Q: What is the target, and where does the antibody sit on it?

A: It is VapC, a bacterial ribonuclease. The antibody Fv is modelled against a mostly helical surface that includes a short connecting loop. All structures and binding effects here are computed predictions, not measurements.

Q: The target sequence is: MFIDASALVAILCAETGYVTLADHLRSSGRPITSAFAIFETVMALSRKNGLSVEDGETEVRRFLVSAGIAIVAIADDESQAALAAHARFGKGRGHPAQLNMGDCFAYACARTHDVPLLFVGDDFPRTDIRLATV

The starting Fv, numbered sequentially along each chain, is: VH: QVQLVQSGAEVKKPGASVKVSCKAFGYTNEFALMHWVRQAPGQGLEWVGWILLYLGRTNYAQKFQGRVTMTRDTSISTAYMELSRLRSDDTAVYYCARPDDIDLENLIWGQGTMVTVSS VL: DIQMTQSPSSVSASVGDRVTIACRASESILIDLNWYQQRPGKAPQLLIYAGSRLASGVPSRFSGSGSGTDFTLTINSLQPEDFATYYCQQLYDVPNTFGGGTKLEIK

Computed backbone of the complex, before any changes:
């Protein structure tokens, strides 16, 4: 299961429905995320709660260890998959999914590792990515 | 063994304030909500609010908005709930509850703090 | 606010009976529901979290089921120590409201 930044933020900030997200995460035998998702999560914590980048990174990394979430590399295979996702579903491409760059890389990592995607929001359900269901 | 220990019982007059403490033992600084829940004598459980311990972010039930303040001091593993402008119908046992360090939803409860508001 | 309706408000049963307690949410809460047991004069204790997950140290005669709006707590083979009041709580959205409680009396 690839854990998108949107799901990490929802859990860490106790947003609506976070219990269900945490339960899905716990049920995963091999949860993974990426460096880009970590970056996005720290930026969201800084923006939403005024947490410094240093403190945000410390807390995010502590959570990853506690939850057993592995960090996977973003290599050229991911760049190719992310570009393909952007061409089909990207923001400004006329598709209702409107994936931003971070979404495209979450999509890419989930595809290259052949795992479902855990997320929050309406964008990923409008794509062909395999979703971690409730 | 993880444990929550609350401050002792308090007797207050209407219009006063009360500050209840909840100290955590055996916890390793985690991403945890500290819930505050009250129970009036012979009544059910009522959610007061929560504080997200590592951020200090709070959410309060609307009936307490403007009268309750939840804070924490992470250096001594202690959360606080302060209720101001007390009324006789604020008489209740006040509980703190939080997840343990391993299971994010497995709530451990404090022993409760009786707050009595009387003339 | 999400309203939690618990039924019945009280039930009398004998040791060894199967007891079922219902909790209904006014809107979907997915699986974000806890069940608590409260014995007289004691703090509540968690029984079930995330709708169906058994809390640590809770006997297997307790089970939870449901999702969305309709949830059930079941006690199989009721024991004397199960005399208590039971509460549900939704954790889907703030305020994290409780049900009104179900008092279980042993005949």
């Amino acid at each position: 299961m690839f854990i998108d930044a949107s799901a990490l933020v929802a859990i860490l900030c106790a947003e609506t429905g976070y219990v269900t997200l945490a339960d899905h995460l716990r049920s995963s035998g091999r949860p993974i995320t990426s460096a880009f998702a970590i970056f996005e999560t720290v930026m969201a914590l800084s923006r939403k709660n005024g947490l410094s980048v240093e403190d945000g990174e410390t807390e995010v990394r502590r959570f990853l260890v506690s939850a057993g979430i592995a960090i996977v590399a973003i290599a050229d295979d991911e760049s190719q998959a992310a570009l393909a996702a952007h061409a089909r579903f990207g923001k400004g491409r006329g598709h209702p999914a409107q994936l931003n760059m971070g979404d495209c890389f979450a999509y890419a990592c989930a595809r290259t590792h052949d795992v479902p995607l855990l997320f929050v929001g309406d964008d990923f359900p409008r794509t062909d990515i395999r979703l971690a269901t409730v | 063994q993880v444990q929550l220990v609350q401050s002792g019982a308090e007797v207050k007059k209407p219009g006063a304030s009360v500050k209840v403490s909840c100290k955590a033992f055996g916890y390793t600084n985690e991403f945890a909500l500290m819930h505050w829940v009250r129970q009036a004598p012979g009544q059910g459980l009522e959610w007061v609010g929560w504080i997200l311990l590592y951020l200090g972010r709070t959410n309060y039930a609307q009936k307490f908005q403007g009268r309750v303040t939840m804070t924490r001091d992470t250096s001594i593993s202690t959360a606080y709930m302060e209720l101001s402008r007390l009324r006789s119908d604020d008489t209740a046992v006040y509980y703190c509850a939080r997840p343990d360090d391993i299971d994010l939803e497995n709530l451990i409860w404090g022993q409760g703090t009786m707050v009595t508001v009387s003339s | 606010d999400i309203q939690m309706t618990q039924s019945p408000s009280s039930v009398s049963a004998s040791v060894g009976d199967r007891v079922t307690i219902a909790c209904r949410a006014s809107e979907s809460i997915l699986i974000d529901l806890n069940w608590y047991q409260q014995r007289p004069g004691k703090a509540p204790q968690l029984l079930i979290y995330a709708g169906s997950r058994l809390a640590s140290g809770v006997p297997s005669r307790f089970s939870g089921s449901g999702s969305g709006t309709d949830f059930t707590l079941t006690i199989n083979s009721l024991q004397p120590e199960d005399f208590a009041t039971y509460y549900c709580q939704q954790l889907y959205d703030v305020p994290n409201t409780f049900g009104g409680g179900t008092k279980l009396e042993i005949k």

The first trial is VH F31Y, in CDR-H1. What happens?

A: Predicted affinity falls sharply. VH Phe31 rests against the target's Leu12, Arg62 and Phe63, whereas the tyrosine variant cannot be placed reliably. The added hydroxyl may be hard to accommodate in this largely nonpolar spot.

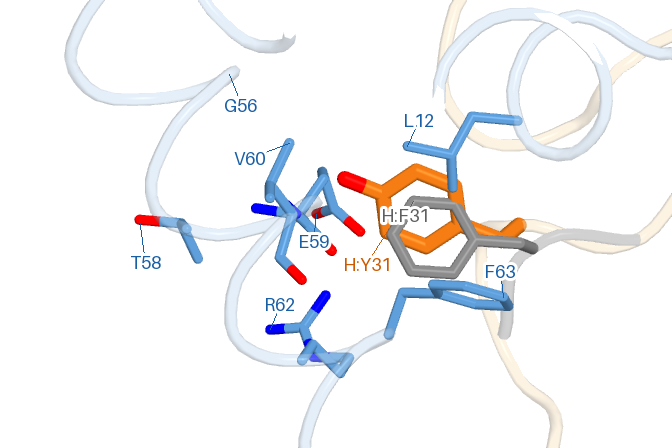
VH F31Y is overlaid on the baseline's pose near target Leu12, Arg62 and Phe63, with the old side chain gray, the new one orange and target residues blue. Dashes in these pictures mark polar contacts in a single prediction; the discussion ignores those that don't recur across predictions.

Q: What about VL L91S, in CDR-L3?

A: It is a far poorer predicted binder, with no dependable model of the complex. VL Leu91 only grazes target Tyr18 and Val19, so direct contacts explain little. Its bulk may support the neighboring antibody loops.

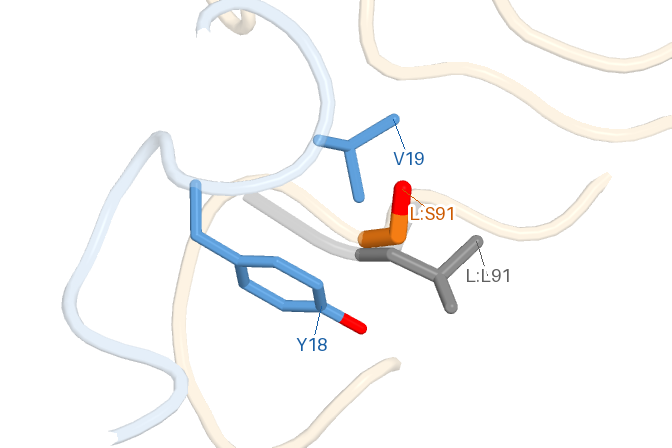
VL L91S is overlaid on the baseline's pose beside target Tyr18 and Val19.

Q: And VL D93P, in the same loop?

A: It underperforms badly in silico. VL Asp93 touches and hydrogen-bonds to target Thr16, while the variant's placement is uncertain. Proline restricts the backbone and lacks an amide hydrogen, so it may distort the loop.

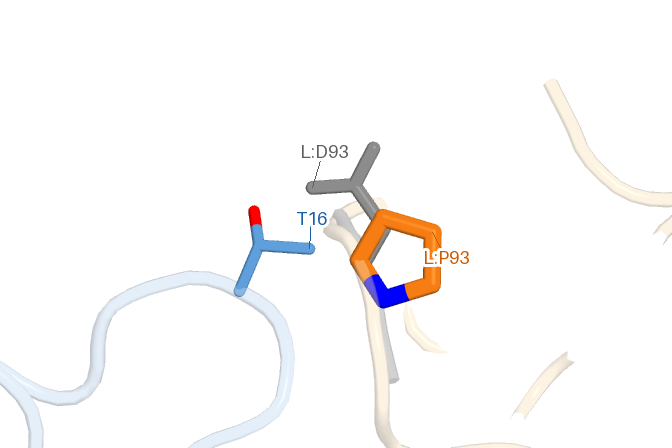
VL D93P is overlaid on the baseline's pose next to target Thr16.

Q: How does VH P99H, in CDR-H3, fare?

A: Predicted affinity rises greatly, and this becomes the baseline. VH Pro99 has no consistent target contact, but histidine lies against target Tyr18 and hydrogen-bonds to it. VH Leu104 also gains contact with target Val19. The polar ring plausibly suits tyrosine, and removing proline may let the loop settle differently.

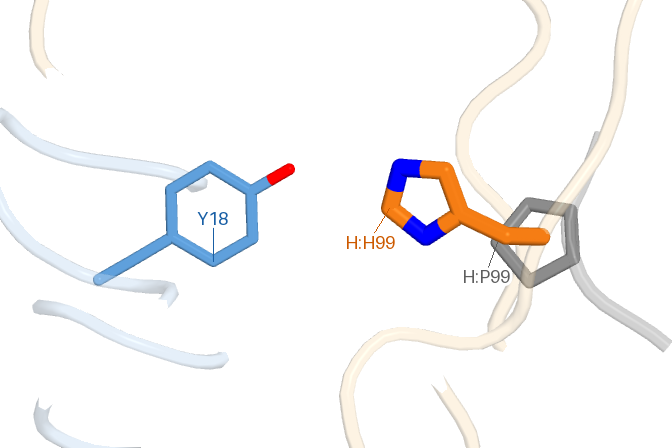
VH P99H is shown with target Tyr18.

Q: What does VL D32L do in CDR-L1?

A: Predicted affinity falls steeply. VL Asp32 fits against target Gly17, Val19 and Thr20, hydrogen-bonding to the backbone of the latter two and to the threonine side chain. The variant yields no trustworthy pose. Leucine is similar in size but cannot form those bonds, which probably explains the loss.

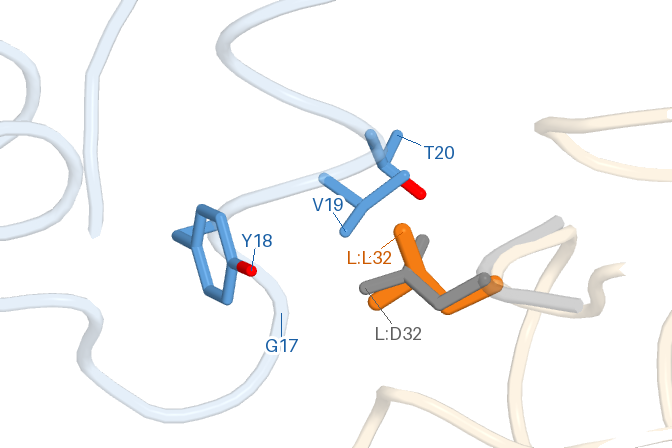
VL D32L is overlaid on the baseline's pose near target Gly17, Val19 and Thr20.

Q: And VL A50E, in CDR-L2?

A: That is a much poorer predicted binder. VL Ala50 sits against target Asp23. Glutamate reaches target Val19 and forms a salt bridge with Arg26, but brings its negative charge close to Asp23. Meanwhile, VH Asp103 and Glu105 lose their own bridges to that arginine. Repulsion and displaced partners likely outweigh the new pairing.

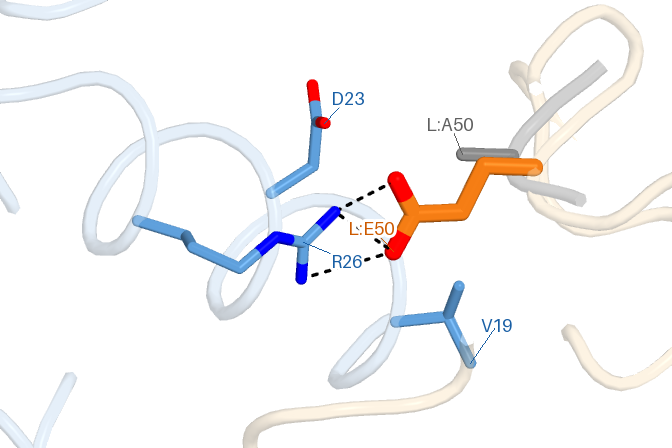
VL A50E is shown with target Val19, Asp23 and Arg26.

Q: What comes of VL D93E?

A: Predicted affinity is about level, so the baseline stays. Glutamate loses aspartate's hydrogen bond to target Thr16 and only brushes that residue. Elsewhere, VH Asp101 gains a salt bridge to target Arg62, and VH Phe31 loses contact with target Phe63. The Thr16 bond looks dispensable, suggesting that proline's problem here is backbone shape.

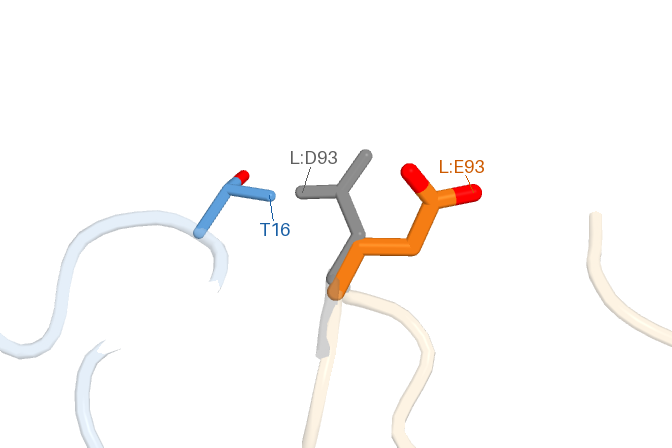
VL D93E appears beside target Thr16.

Q: How about VH E30R+Y54N, in CDR-H1 and CDR-H2?

A: The pair outperforms the baseline in silico and is carried forward. VH Tyr54 lies against target Leu12 and Glu59; asparagine gives up Leu12 but hydrogen-bonds to Glu59. VH position 30 only skims target Arg62 before and after, while VH Arg57 gains a hydrogen bond to target Asn49. An amide donor may suit the acidic Glu59, but neither swap can be credited alone.

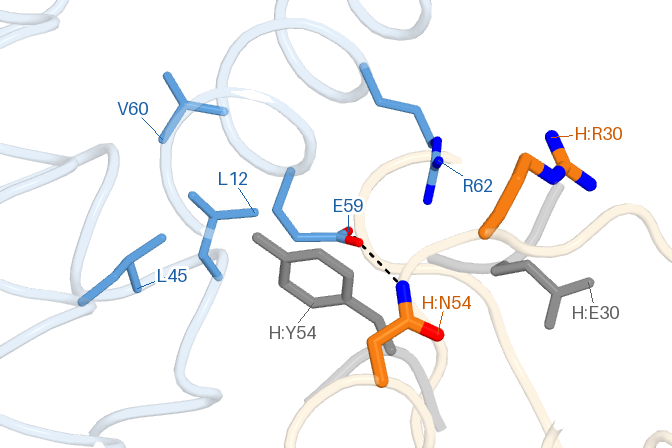
VH E30R+Y54N is shown with target Leu12, Glu59 and Arg62.

Q: What happens with VH D101L, in CDR-H3?

A: It is a better predicted binder and becomes the baseline. VH Asp101 contacts target Phe63, whereas leucine settles against Tyr18. VH Phe31, Leu33 and Ile102 gain contacts with target Phe63, Tyr18 and Ser66, respectively, though CDR-H2 loses some, including the bond to target Asn49. A nonpolar side chain probably suits these aromatic surroundings better than a charge.

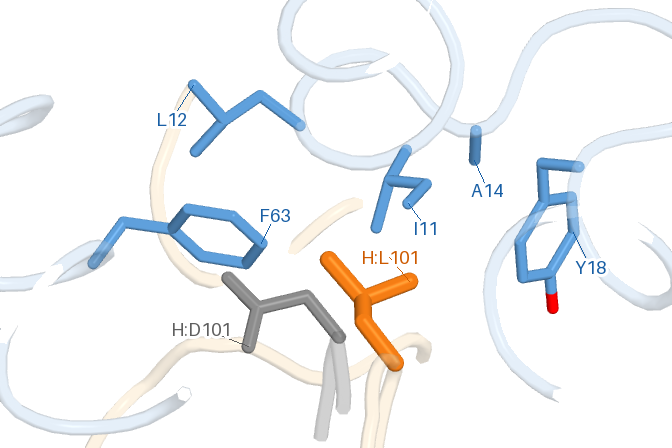
VH D101L appears among target Leu12, Tyr18 and Phe63.

Q: And VH R57G, in CDR-H2?

A: Predicted affinity hardly moves, and the swap is not kept. VH Arg57 hydrogen-bonds to the backbone of target Cys13, while glycine makes no lasting contact. That bond apparently contributes little overall.

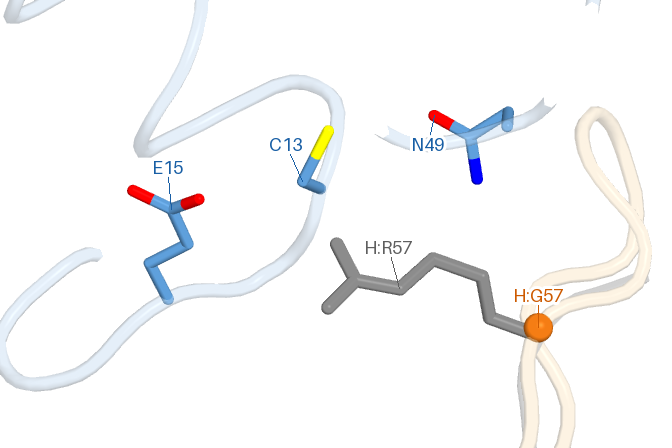
VH R57G is shown with target Cys13, Glu15 and Asn49.

Q: What about VL Y92F, in CDR-L3?

A: It roughly matches the baseline in silico, and tyrosine stays. Both residues lie against target Thr16 and Gly17 and make a backbone-to-backbone hydrogen bond with Gly17, so the hydroxyl seems unnecessary.

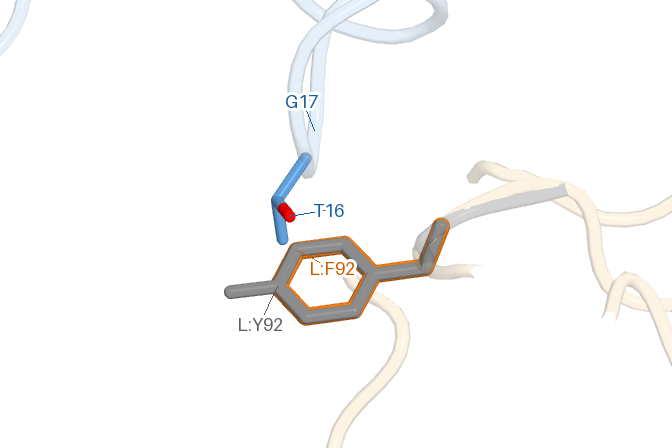
VL Y92F appears beside target Thr16 and Gly17.

Q: How does VH F31L+I102P, in CDR-H1 and CDR-H3, compare?

A: It is a comparable predicted binder, leaving the baseline in place. At VH 31, leucine keeps target Leu12 and Phe63 and trades Arg62 for Ile11. At VH 102, proline keeps target Phe63 and Ala67, loses Ser66, and adds Ala22, Leu25 and Arg26. The nonpolar packing seems adaptable, although the swaps could be offsetting each other.

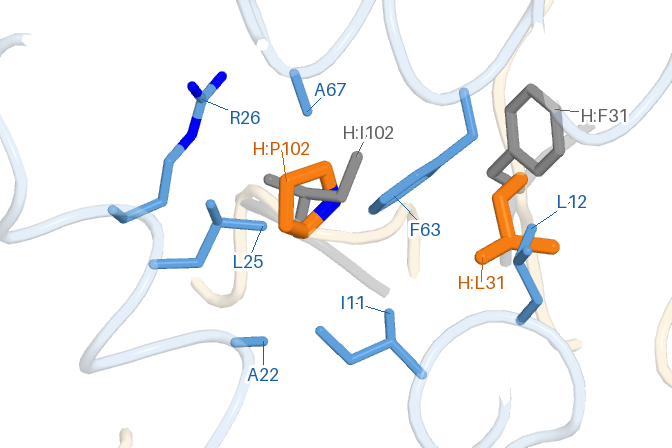
VH F31L+I102P is shown with target Ile11, Leu12, Ala22, Arg26, Phe63 and Ala67.

Q: And VL R53K, in CDR-L2?

A: Predicted affinity is essentially unchanged, so arginine remains. Lysine preserves the salt bridge to target Asp23, but loses arginine's packing there and its hydrogen bond to target Ser27. The positive charge may be what counts.

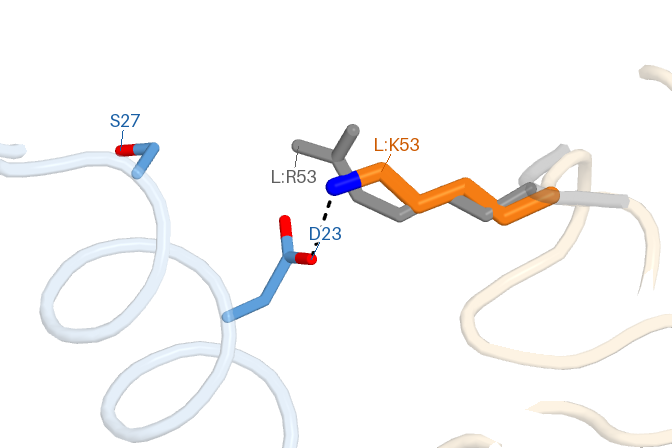
VL R53K appears with target Asp23 and Ser27.

Q: What does VH R30Y+L101I do?

A: It performs about the same in silico and is not adopted. In this baseline, VH Arg30 forms a salt bridge with target Glu59 but sits near the positive Arg62. Tyrosine removes both the attraction and the repulsion, scarcely touching Arg62. VH Ile101 keeps leucine's contact with target Tyr18 and adds Ile11. These effects may balance out.

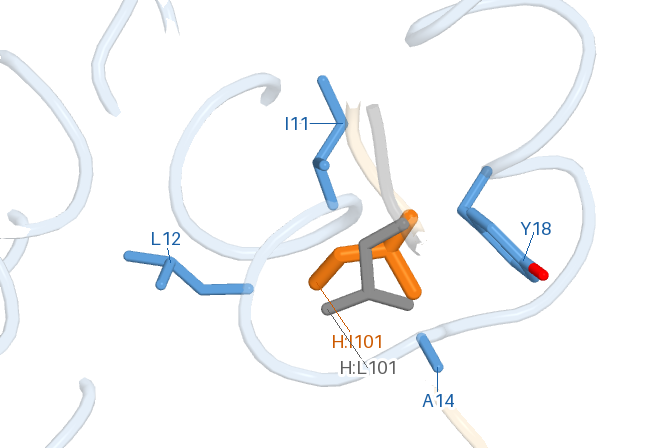
VH L101I is shown with target Ile11, Leu12, Ala14 and Tyr18.

Q: Which design is best overall?

A: The one carrying VH E30R+Y54N+P99H+D101L, with VL unchanged. It is a far better predicted binder than the start, and its interface is modelled with confidence.

Its sequence is: VH: QVQLVQSGAEVKKPGASVKVSCKAFGYTNRFALMHWVRQAPGQGLEWVGWILLNLGRTNYAQKFQGRVTMTRDTSISTAYMELSRLRSDDTAVYYCARHDLIDLENLIWGQGTMVTVSS VL: DIQMTQSPSSVSASVGDRVTIACRASESILIDLNWYQQRPGKAPQLLIYAGSRLASGVPSRFSGSGSGTDFTLTINSLQPEDFATYYCQQLYDVPNTFGGGTKLEIK

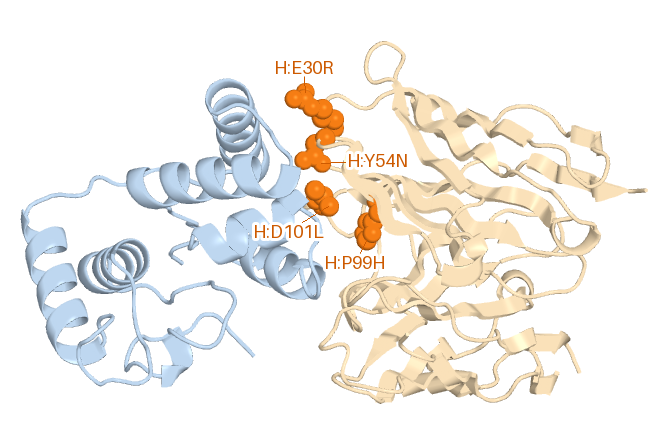
The final complex shows the target in pale blue and the binder in pale orange, with side chains that differ from the start as orange spheres.

Q: So what does this target want from a binder?

A: The predictions favor nonpolar side chains at VH 31, 101 and 102, covering target Leu12, Tyr18 and Phe63. They strongly prefer histidine to proline at VH 99, and favor VH Arg30 with Asn54 as a pair. The hydrogen bonds from VH His99 and Asn54 are not evident in the final model, so those bonds may not explain the gains.

In VL, the predictions favor Asp32 bonding to target Thr20, a small residue at 50 and a positive one at 53 beside target Asp23, leucine at 91, and an aromatic residue at 92 against the target loop. VH 57 appears tolerant, and VL 93 takes either acidic residue. The predictions argue against tyrosine at VH 31, leucine at VL 32, glutamate at VL 50, serine at VL 91 and proline at VL 93.